The surface we are looking at is made mostly of two strands, one near each end of the target's chain, together with the loops beside them. The target is ferrous iron transport protein A from Pseudomonadaceae, and the binder is a nanobody that lays its CDR2 along the first of these strands and its CDR3 along the other. None of these binders has been made or tested, so every structure and binding effect you will meet is a prediction.

Here is the target: MQIHEGECRVGDVLSLNILEGKASNELMHLLLTHGIEIEVVSILGDTVKLVVRAPQKMLIVEELAALP

And here is the starting nanobody: QVQLVESGGGLVQAGGSLRLSCAASGRTSSINVMGWYRQAPGKQRELVAAISSRGSTSYGDFVKGRFTISRGNAKNTVYLQMNSLSVEDTAVYYCAADASPDGPRIIIGGIEMDYWGQGTQVTVSS

Backbone model:
Amino acid sequence: MQIHEGECRVGDVLSLNILEGKASNELMHLLLTHGIEIEVVSILGDTVKLVVRAPQKMLIVEELAALP
Amino acid sequence: QVQLVESGGGLVQAGGSLRLSCAASGRTSSINVMGWYRQAPGKQRELVAAISSRGSTSYGDFVKGRFTISRGNAKNTVYLQMNSLSVEDTAVYYCAADASPDGPRIIIGGIEMDYWGQGTQVTVSS
Repeated sequence: MQIHEGECRVGDVLSLNILEGKASNELMHLLLTHGIEIEVVSILGDTVKLVVRAPQKMLIVEELAALP
Repeated sequence: QVQLVESGGGLVQAGGSLRLSCAASGRTSSINVMGWYRQAPGKQRELVAAISSRGSTSYGDFVKGRFTISRGNAKNTVYLQMNSLSVEDTAVYYCAADASPDGPRIIIGGIEMDYWGQGTQVTVSS
């Protein structure tokens, strides 16, 4: 399991992905036994601080929104 | 071509602290994620900590708040402060880096890193 900390604003995307060909029995076992947890730690103005708990082999992708 | 050089490993008593350092050199302009992995004999390599250019972090759950990853001012150096060490932390610790184009998208967790150091031994005695 991994514990990710990051901040996001409206329009940002946090994705949890599995690369093609990387789905293993170990990864599936972790998903079935622990799942994925997303915790909102704080909301300060327009910024949300998140903690994500997920299997170590799962990709965590941060994508910022384009600015106007 | 990126070279990663680790330092700061060694022997420490249980309950003690170590600080690992990693310096990147070469074509470092596209490195957006750096981190630390470890491997004990007979075990799989596992994530210890990673940090992005935006300051987002990922830690292995076994860290339990004992270790802290940070970046140097030039963004080519990362540190791992290791506190409250136990014998289970004995392993070779590898610095790793991922190169990706500048842009709005950064992959911080779960990625196969592009570059790896040679490793530094950390041994925790009881």

Numbering runs sequentially along each chain, with no antibody scheme. We begin in the binder's CDR3 with I108M. The isoleucine rests against target H4 and I60, and its backbone hydrogen-bonds to that of I60. In the prediction, the change seems to do nothing, so isoleucine stays. Methionine keeps the backbone bond and the H4 contact but lets go of the I60 side chain. Elsewhere, binder G109 loses its bond to target I60 while binder R105 gains a salt bridge to target E63, so gains and losses may cancel.

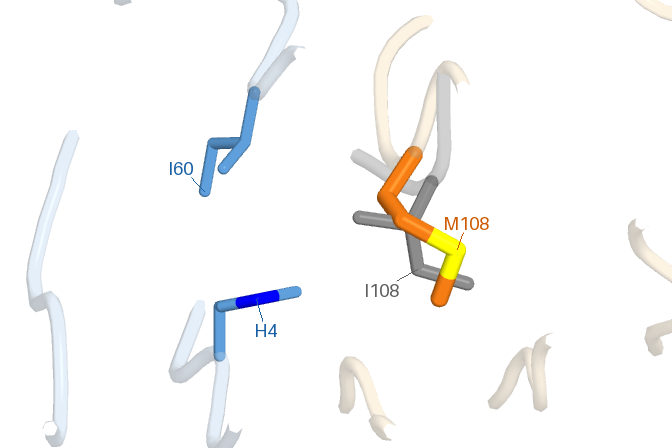
I108M beside target H4 and I60, with the old side chain gray, the new one orange and the target residues blue. Each close-up shows one of several predicted models, with close polar atoms joined by dashes; the text counts only contacts that most of the models share.

Two residues along comes G110M, at a glycine that only grazes target Q2 and the stretch from Q56 to L59. When you put G110M into the binder, predicted affinity holds, and we keep glycine. The methionine leans on target Q56 and K57, but binder I108 and G109 give up contacts with target I60, perhaps an even trade.

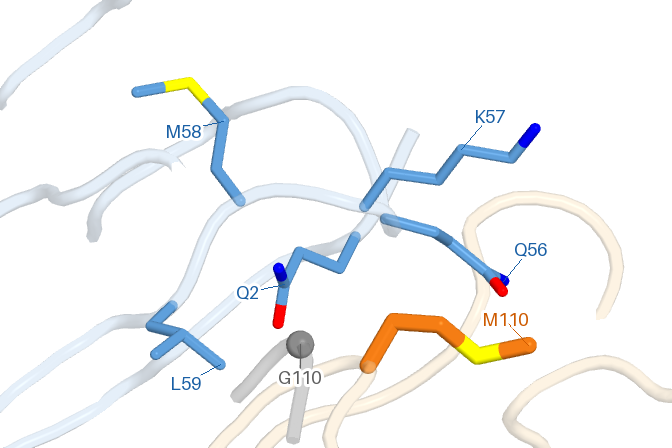
G110M with target Q2 and Q56 through L59.

The I107F mutant enlarges a CDR3 side chain that lies across target L59 and V61. With phenylalanine in place, the binder is expected to bind as before, and the edit is set aside. The ring covers the same residues, which suggests that isoleucine already serves this hydrophobic patch well enough.

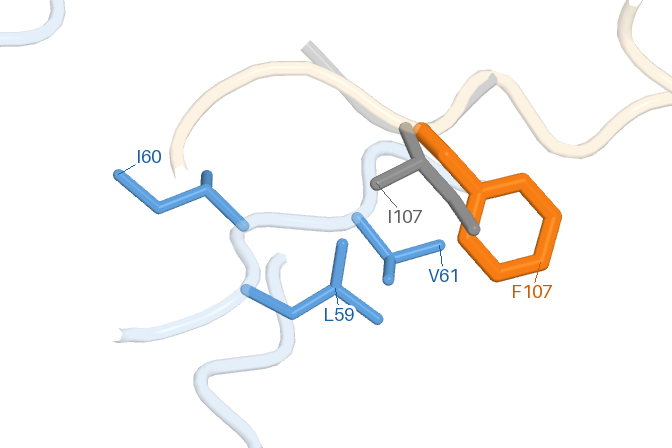
I107F with target L59, I60 and V61.

Now move to CDR2 for S58D, where the serine hydrogen-bonds to target H4. Placed in the best design so far, still our starting one, S58D shifts predicted binding sharply for the worse and is dropped. The mutant cannot be positioned reliably on the target, so we have no new contacts to read. Possibly a charged carboxylate is too costly to bury here.

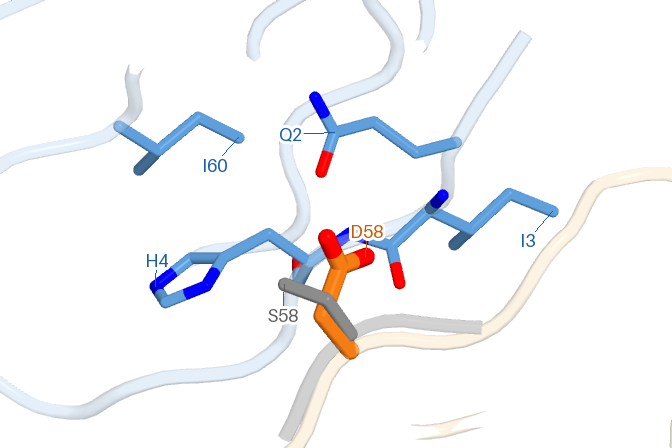
S58D laid onto the earlier design's pose, near target Q2, I3, H4 and I60.

Nearby in CDR2, S56N replaces a serine that hydrogen-bonds to target E62. The modelled grip of this mutant loosens, so serine stays. Yet asparagine still bonds to E62, and it also presses against that residue and target G6. The contacts don't explain the loss.

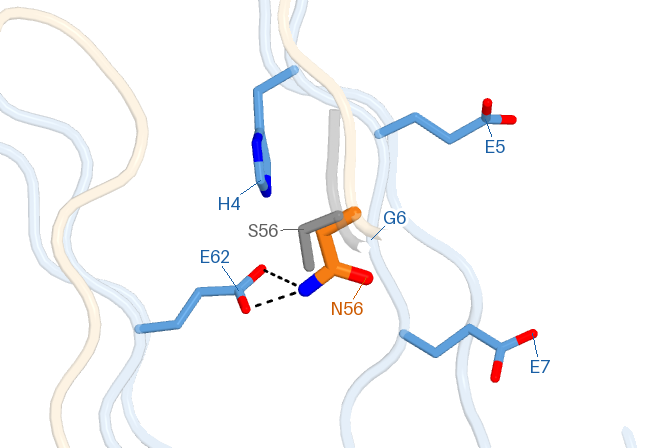
S56N with target H4 through E7, and E62.

Back in CDR3, P104R replaces a proline whose backbone hydrogen-bonds to that of target L64. Relative to the best design so far, computed affinity increases, and we carry P104R forward. Arginine keeps the backbone bond and lays its long side chain against target L64 and A66. In the binder's framework, Q44 also picks up a hydrogen bond to target K57, and L47 meets target Q2. The extra reach onto the target's loop is a plausible reason, though freeing the backbone from proline could contribute too.

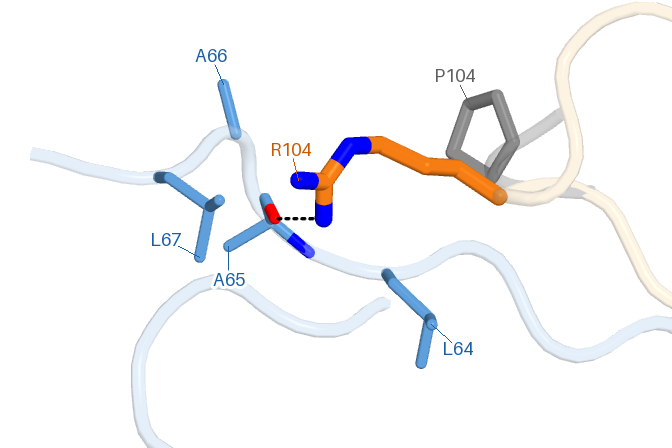
P104R with target L64 through L67.

On that new background we try T57A in CDR2, where the threonine uses its backbone to bond with target H4 and E5. The change seems to hurt predicted binding, and we leave it behind. Alanine preserves those bonds, but binder Q44 and L47 lose their contacts with target K57, Q2 and Q56. Threonine's branched side chain favors an extended strand, so it may help set how the whole nanobody sits.

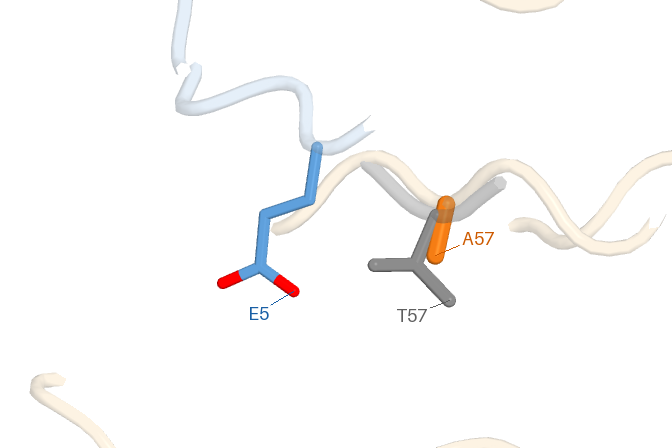
T57A with target E5.

Next is I106Y in CDR3. The isoleucine's contribution is a backbone pairing with target E62. When you put I106Y into the binder, predicted affinity rises, so it joins P104R in the best design so far. Tyrosine maintains the pairing and adds contact with target L64. A broad ring against a leucine buries hydrophobic surface, which probably accounts for the gain.

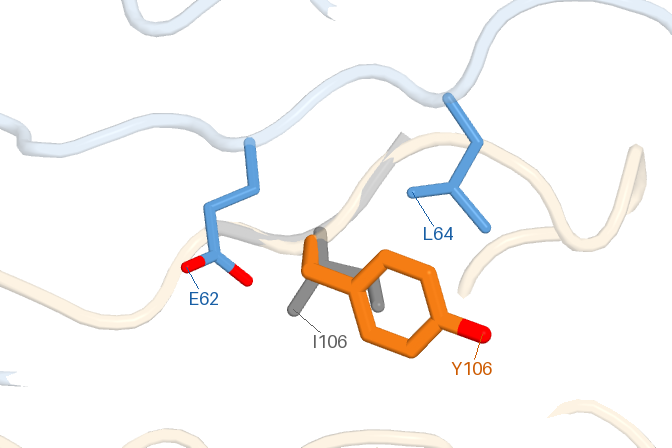
I106Y with target E62 and L64.

At the same position, Y106P replaces the tyrosine we just saw bonding to target E62 and resting on L64. Once proline is in, the binder is predicted to bind far more loosely, and tyrosine stays. Proline touches E62 and retains a backbone bond to it, but the L64 contact goes. Around it, binder R104 loses its bond to target L64, and binder I107 and I108 lose side-chain contact with target V61 and I60. Proline is rigid and has no amide hydrogen, so it likely distorts this whole stretch.

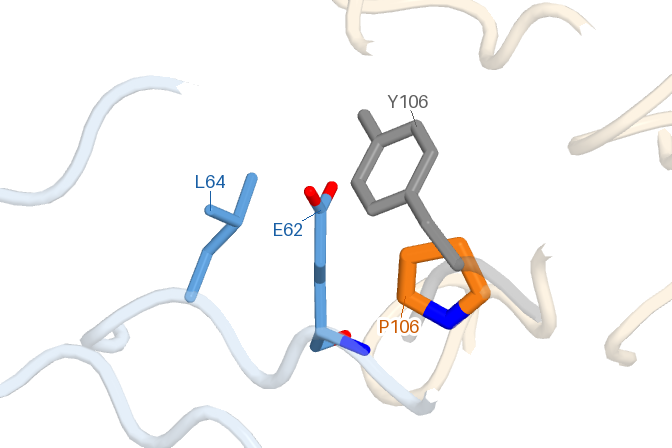
Y106P with target E62 and L64.

G110Q revisits a CDR3 glycine whose backbone, in the best design so far, now hydrogen-bonds to target Q2 and M58. Placed in that design, G110Q shifts modelled binding unfavorably and is not kept. Glutamine touches target L59, but the glycine's bonds disappear, along with some neighboring contacts to target I60 and E63. Remember that methionine was tolerated here earlier, when glycine had no such bonds to lose. The cost may therefore depend on the background as well as the side chain.

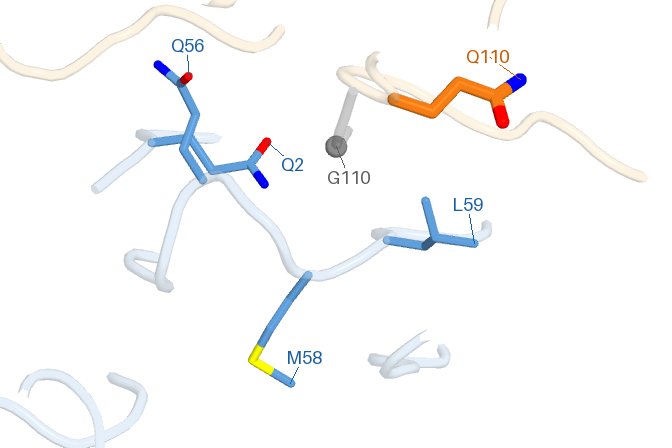
G110Q with target Q2, Q56, M58 and L59.

Next door, G109Q alters a glycine that pairs with the backbone of target I60. The mutant's predicted grip on the target loosens, so this glycine also remains. Glutamine reaches target Q2 and gives up the pairing, while binder L47, I108 and E112 lose packing against target Q2, I60 and L19, respectively. The pairing alone is unlikely to be the explanation, since I108M lost it without penalty. More likely, a side chain here crowds its neighbors.

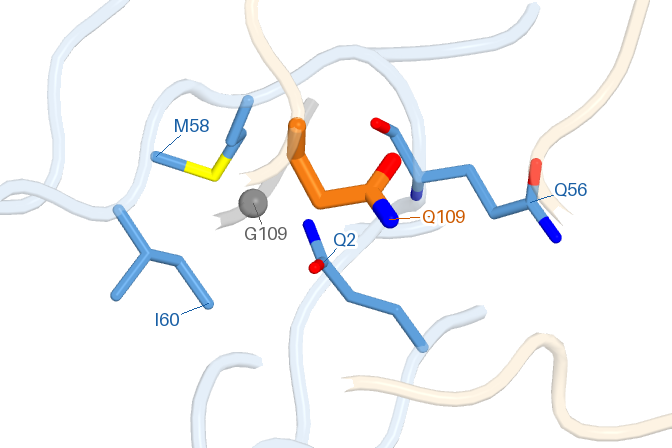
G109Q with target Q2, Q56, M58 and I60.

We return to CDR2 with S58F. At this stage the serine both hydrogen-bonds to target H4 and nestles against it. Compared with the best design so far, computed affinity decreases steeply, and the edit is discarded. As with aspartate, no trustworthy arrangement of the complex emerges. Since an acid and a large aromatic both fare so badly, the site probably needs something small and neutral that can bond to the histidine.

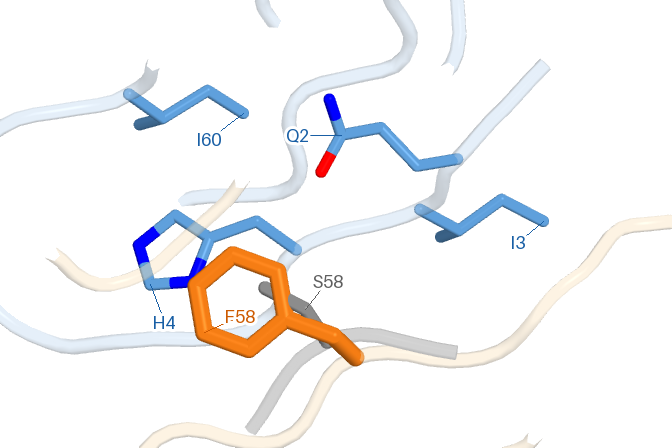
S58F with target Q2, I3, H4 and I60.

R104Y replaces the arginine we brought into CDR3, which currently bonds to the backbone of target L64 and touches A66. The change seems to make no real difference to predicted binding, so arginine stays. Tyrosine holds the same bond and spreads over target L64, A66 and L67. That suggests the earlier gain did not depend on a positive charge.

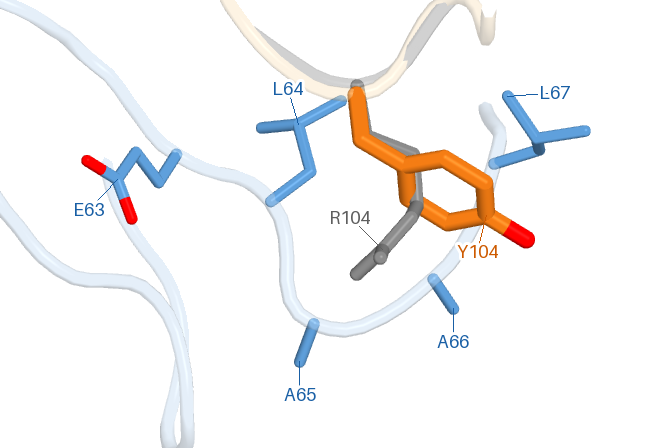
R104Y with target E63 through L67.

I108V trims a CDR3 isoleucine that now sits against target H4, I60 and E62 while pairing with the I60 backbone. When you put valine there, expected affinity holds, and we stay with isoleucine. Valine retains only the H4 contact and the backbone bond, so the rest of that packing appears dispensable.

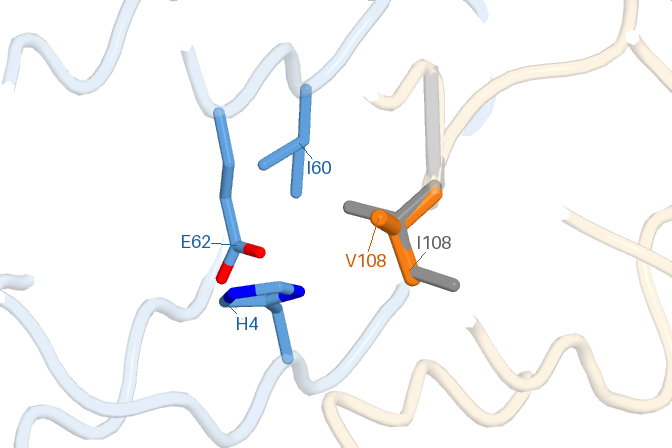
I108V with target H4, I60 and E62.

I108L moves the branch point of that same isoleucine, again starting from its contacts with target H4, I60 and E62. Once leucine is in, the binder is modelled to bind as before, and the edit is not carried forward. Leucine loses the side-chain contacts but keeps the backbone bond to I60, while neighboring contacts rearrange. That bond survives in every residue tried here, and it may matter more than the side chain's shape.

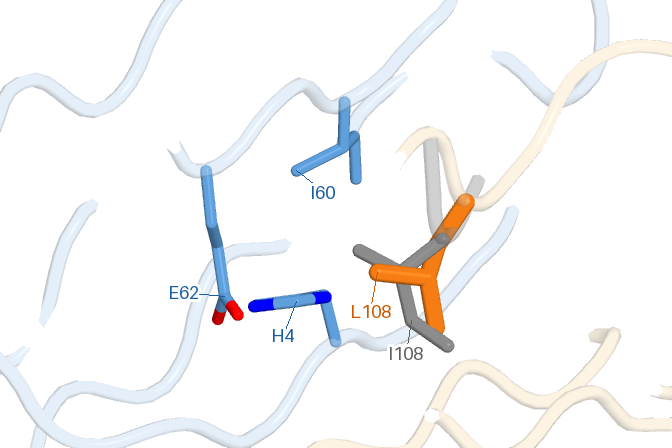
I108L with target H4, I60 and E62.

Further along CDR3, I111L makes the same swap at an isoleucine that only brushes target Q56 and L59. Placed in the best design so far, I111L shifts predicted binding favorably, and we keep it. Leucine settles against target Q56 and K57. Its branch lies farther from the backbone, which may let it reach the carbon-rich stems of those polar side chains.

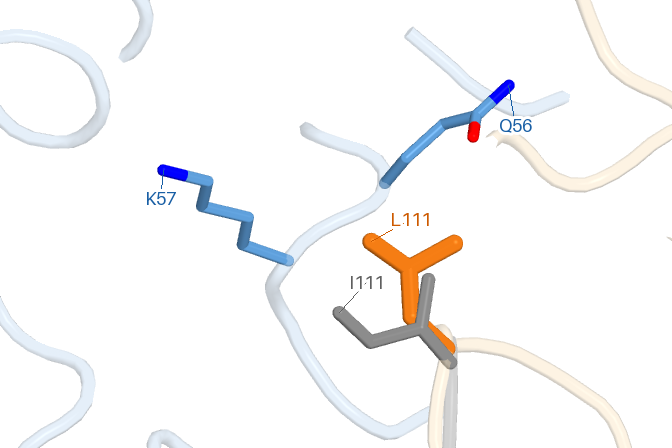
I111L with target Q56 and K57.

That makes P104R+I106Y+I111L the best design overall. It is predicted to bind far better than the starting nanobody, and its interface is modelled with confidence.

Here is its sequence: QVQLVESGGGLVQAGGSLRLSCAASGRTSSINVMGWYRQAPGKQRELVAAISSRGSTSYGDFVKGRFTISRGNAKNTVYLQMNSLSVEDTAVYYCAADASPDGRRYIIGGLEMDYWGQGTQVTVSS

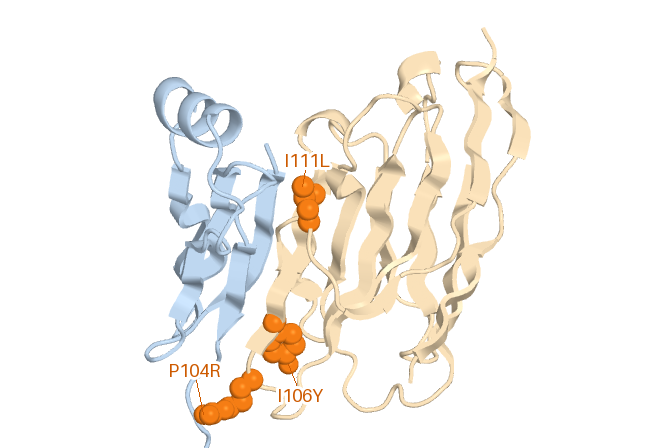
The whole final complex, with the target pale blue, the binder pale orange and the side chains of P104R+I106Y+I111L as orange spheres.

So what does this target want from a binder? The predictions favor backbone pairing along both strands: binder T57, Y59 and D61 with the target's M1 to E5 segment, and CDR3 positions 104 to 110 with its M58 to L64 segment. On that foundation, they reward side chains that reach the flanking loops. That means a large residue at binder 104, arginine or tyrosine, against target L64 and A66, a tyrosine at binder 106 against target L64, and a leucine at binder 111 against target Q56 and K57. Binder positions 107 and 108 accept each hydrophobic replacement tried, without gaining from any.

Elsewhere in the binder, the predictions favor keeping the small serines at 56 and 58 facing target E62 and H4, the threonine at 57, and the glycines at 109 and 110, where glutamine is costly. Above all, they argue against an acid or a bulky ring at binder 58, and against a proline at binder 106, within the paired strand.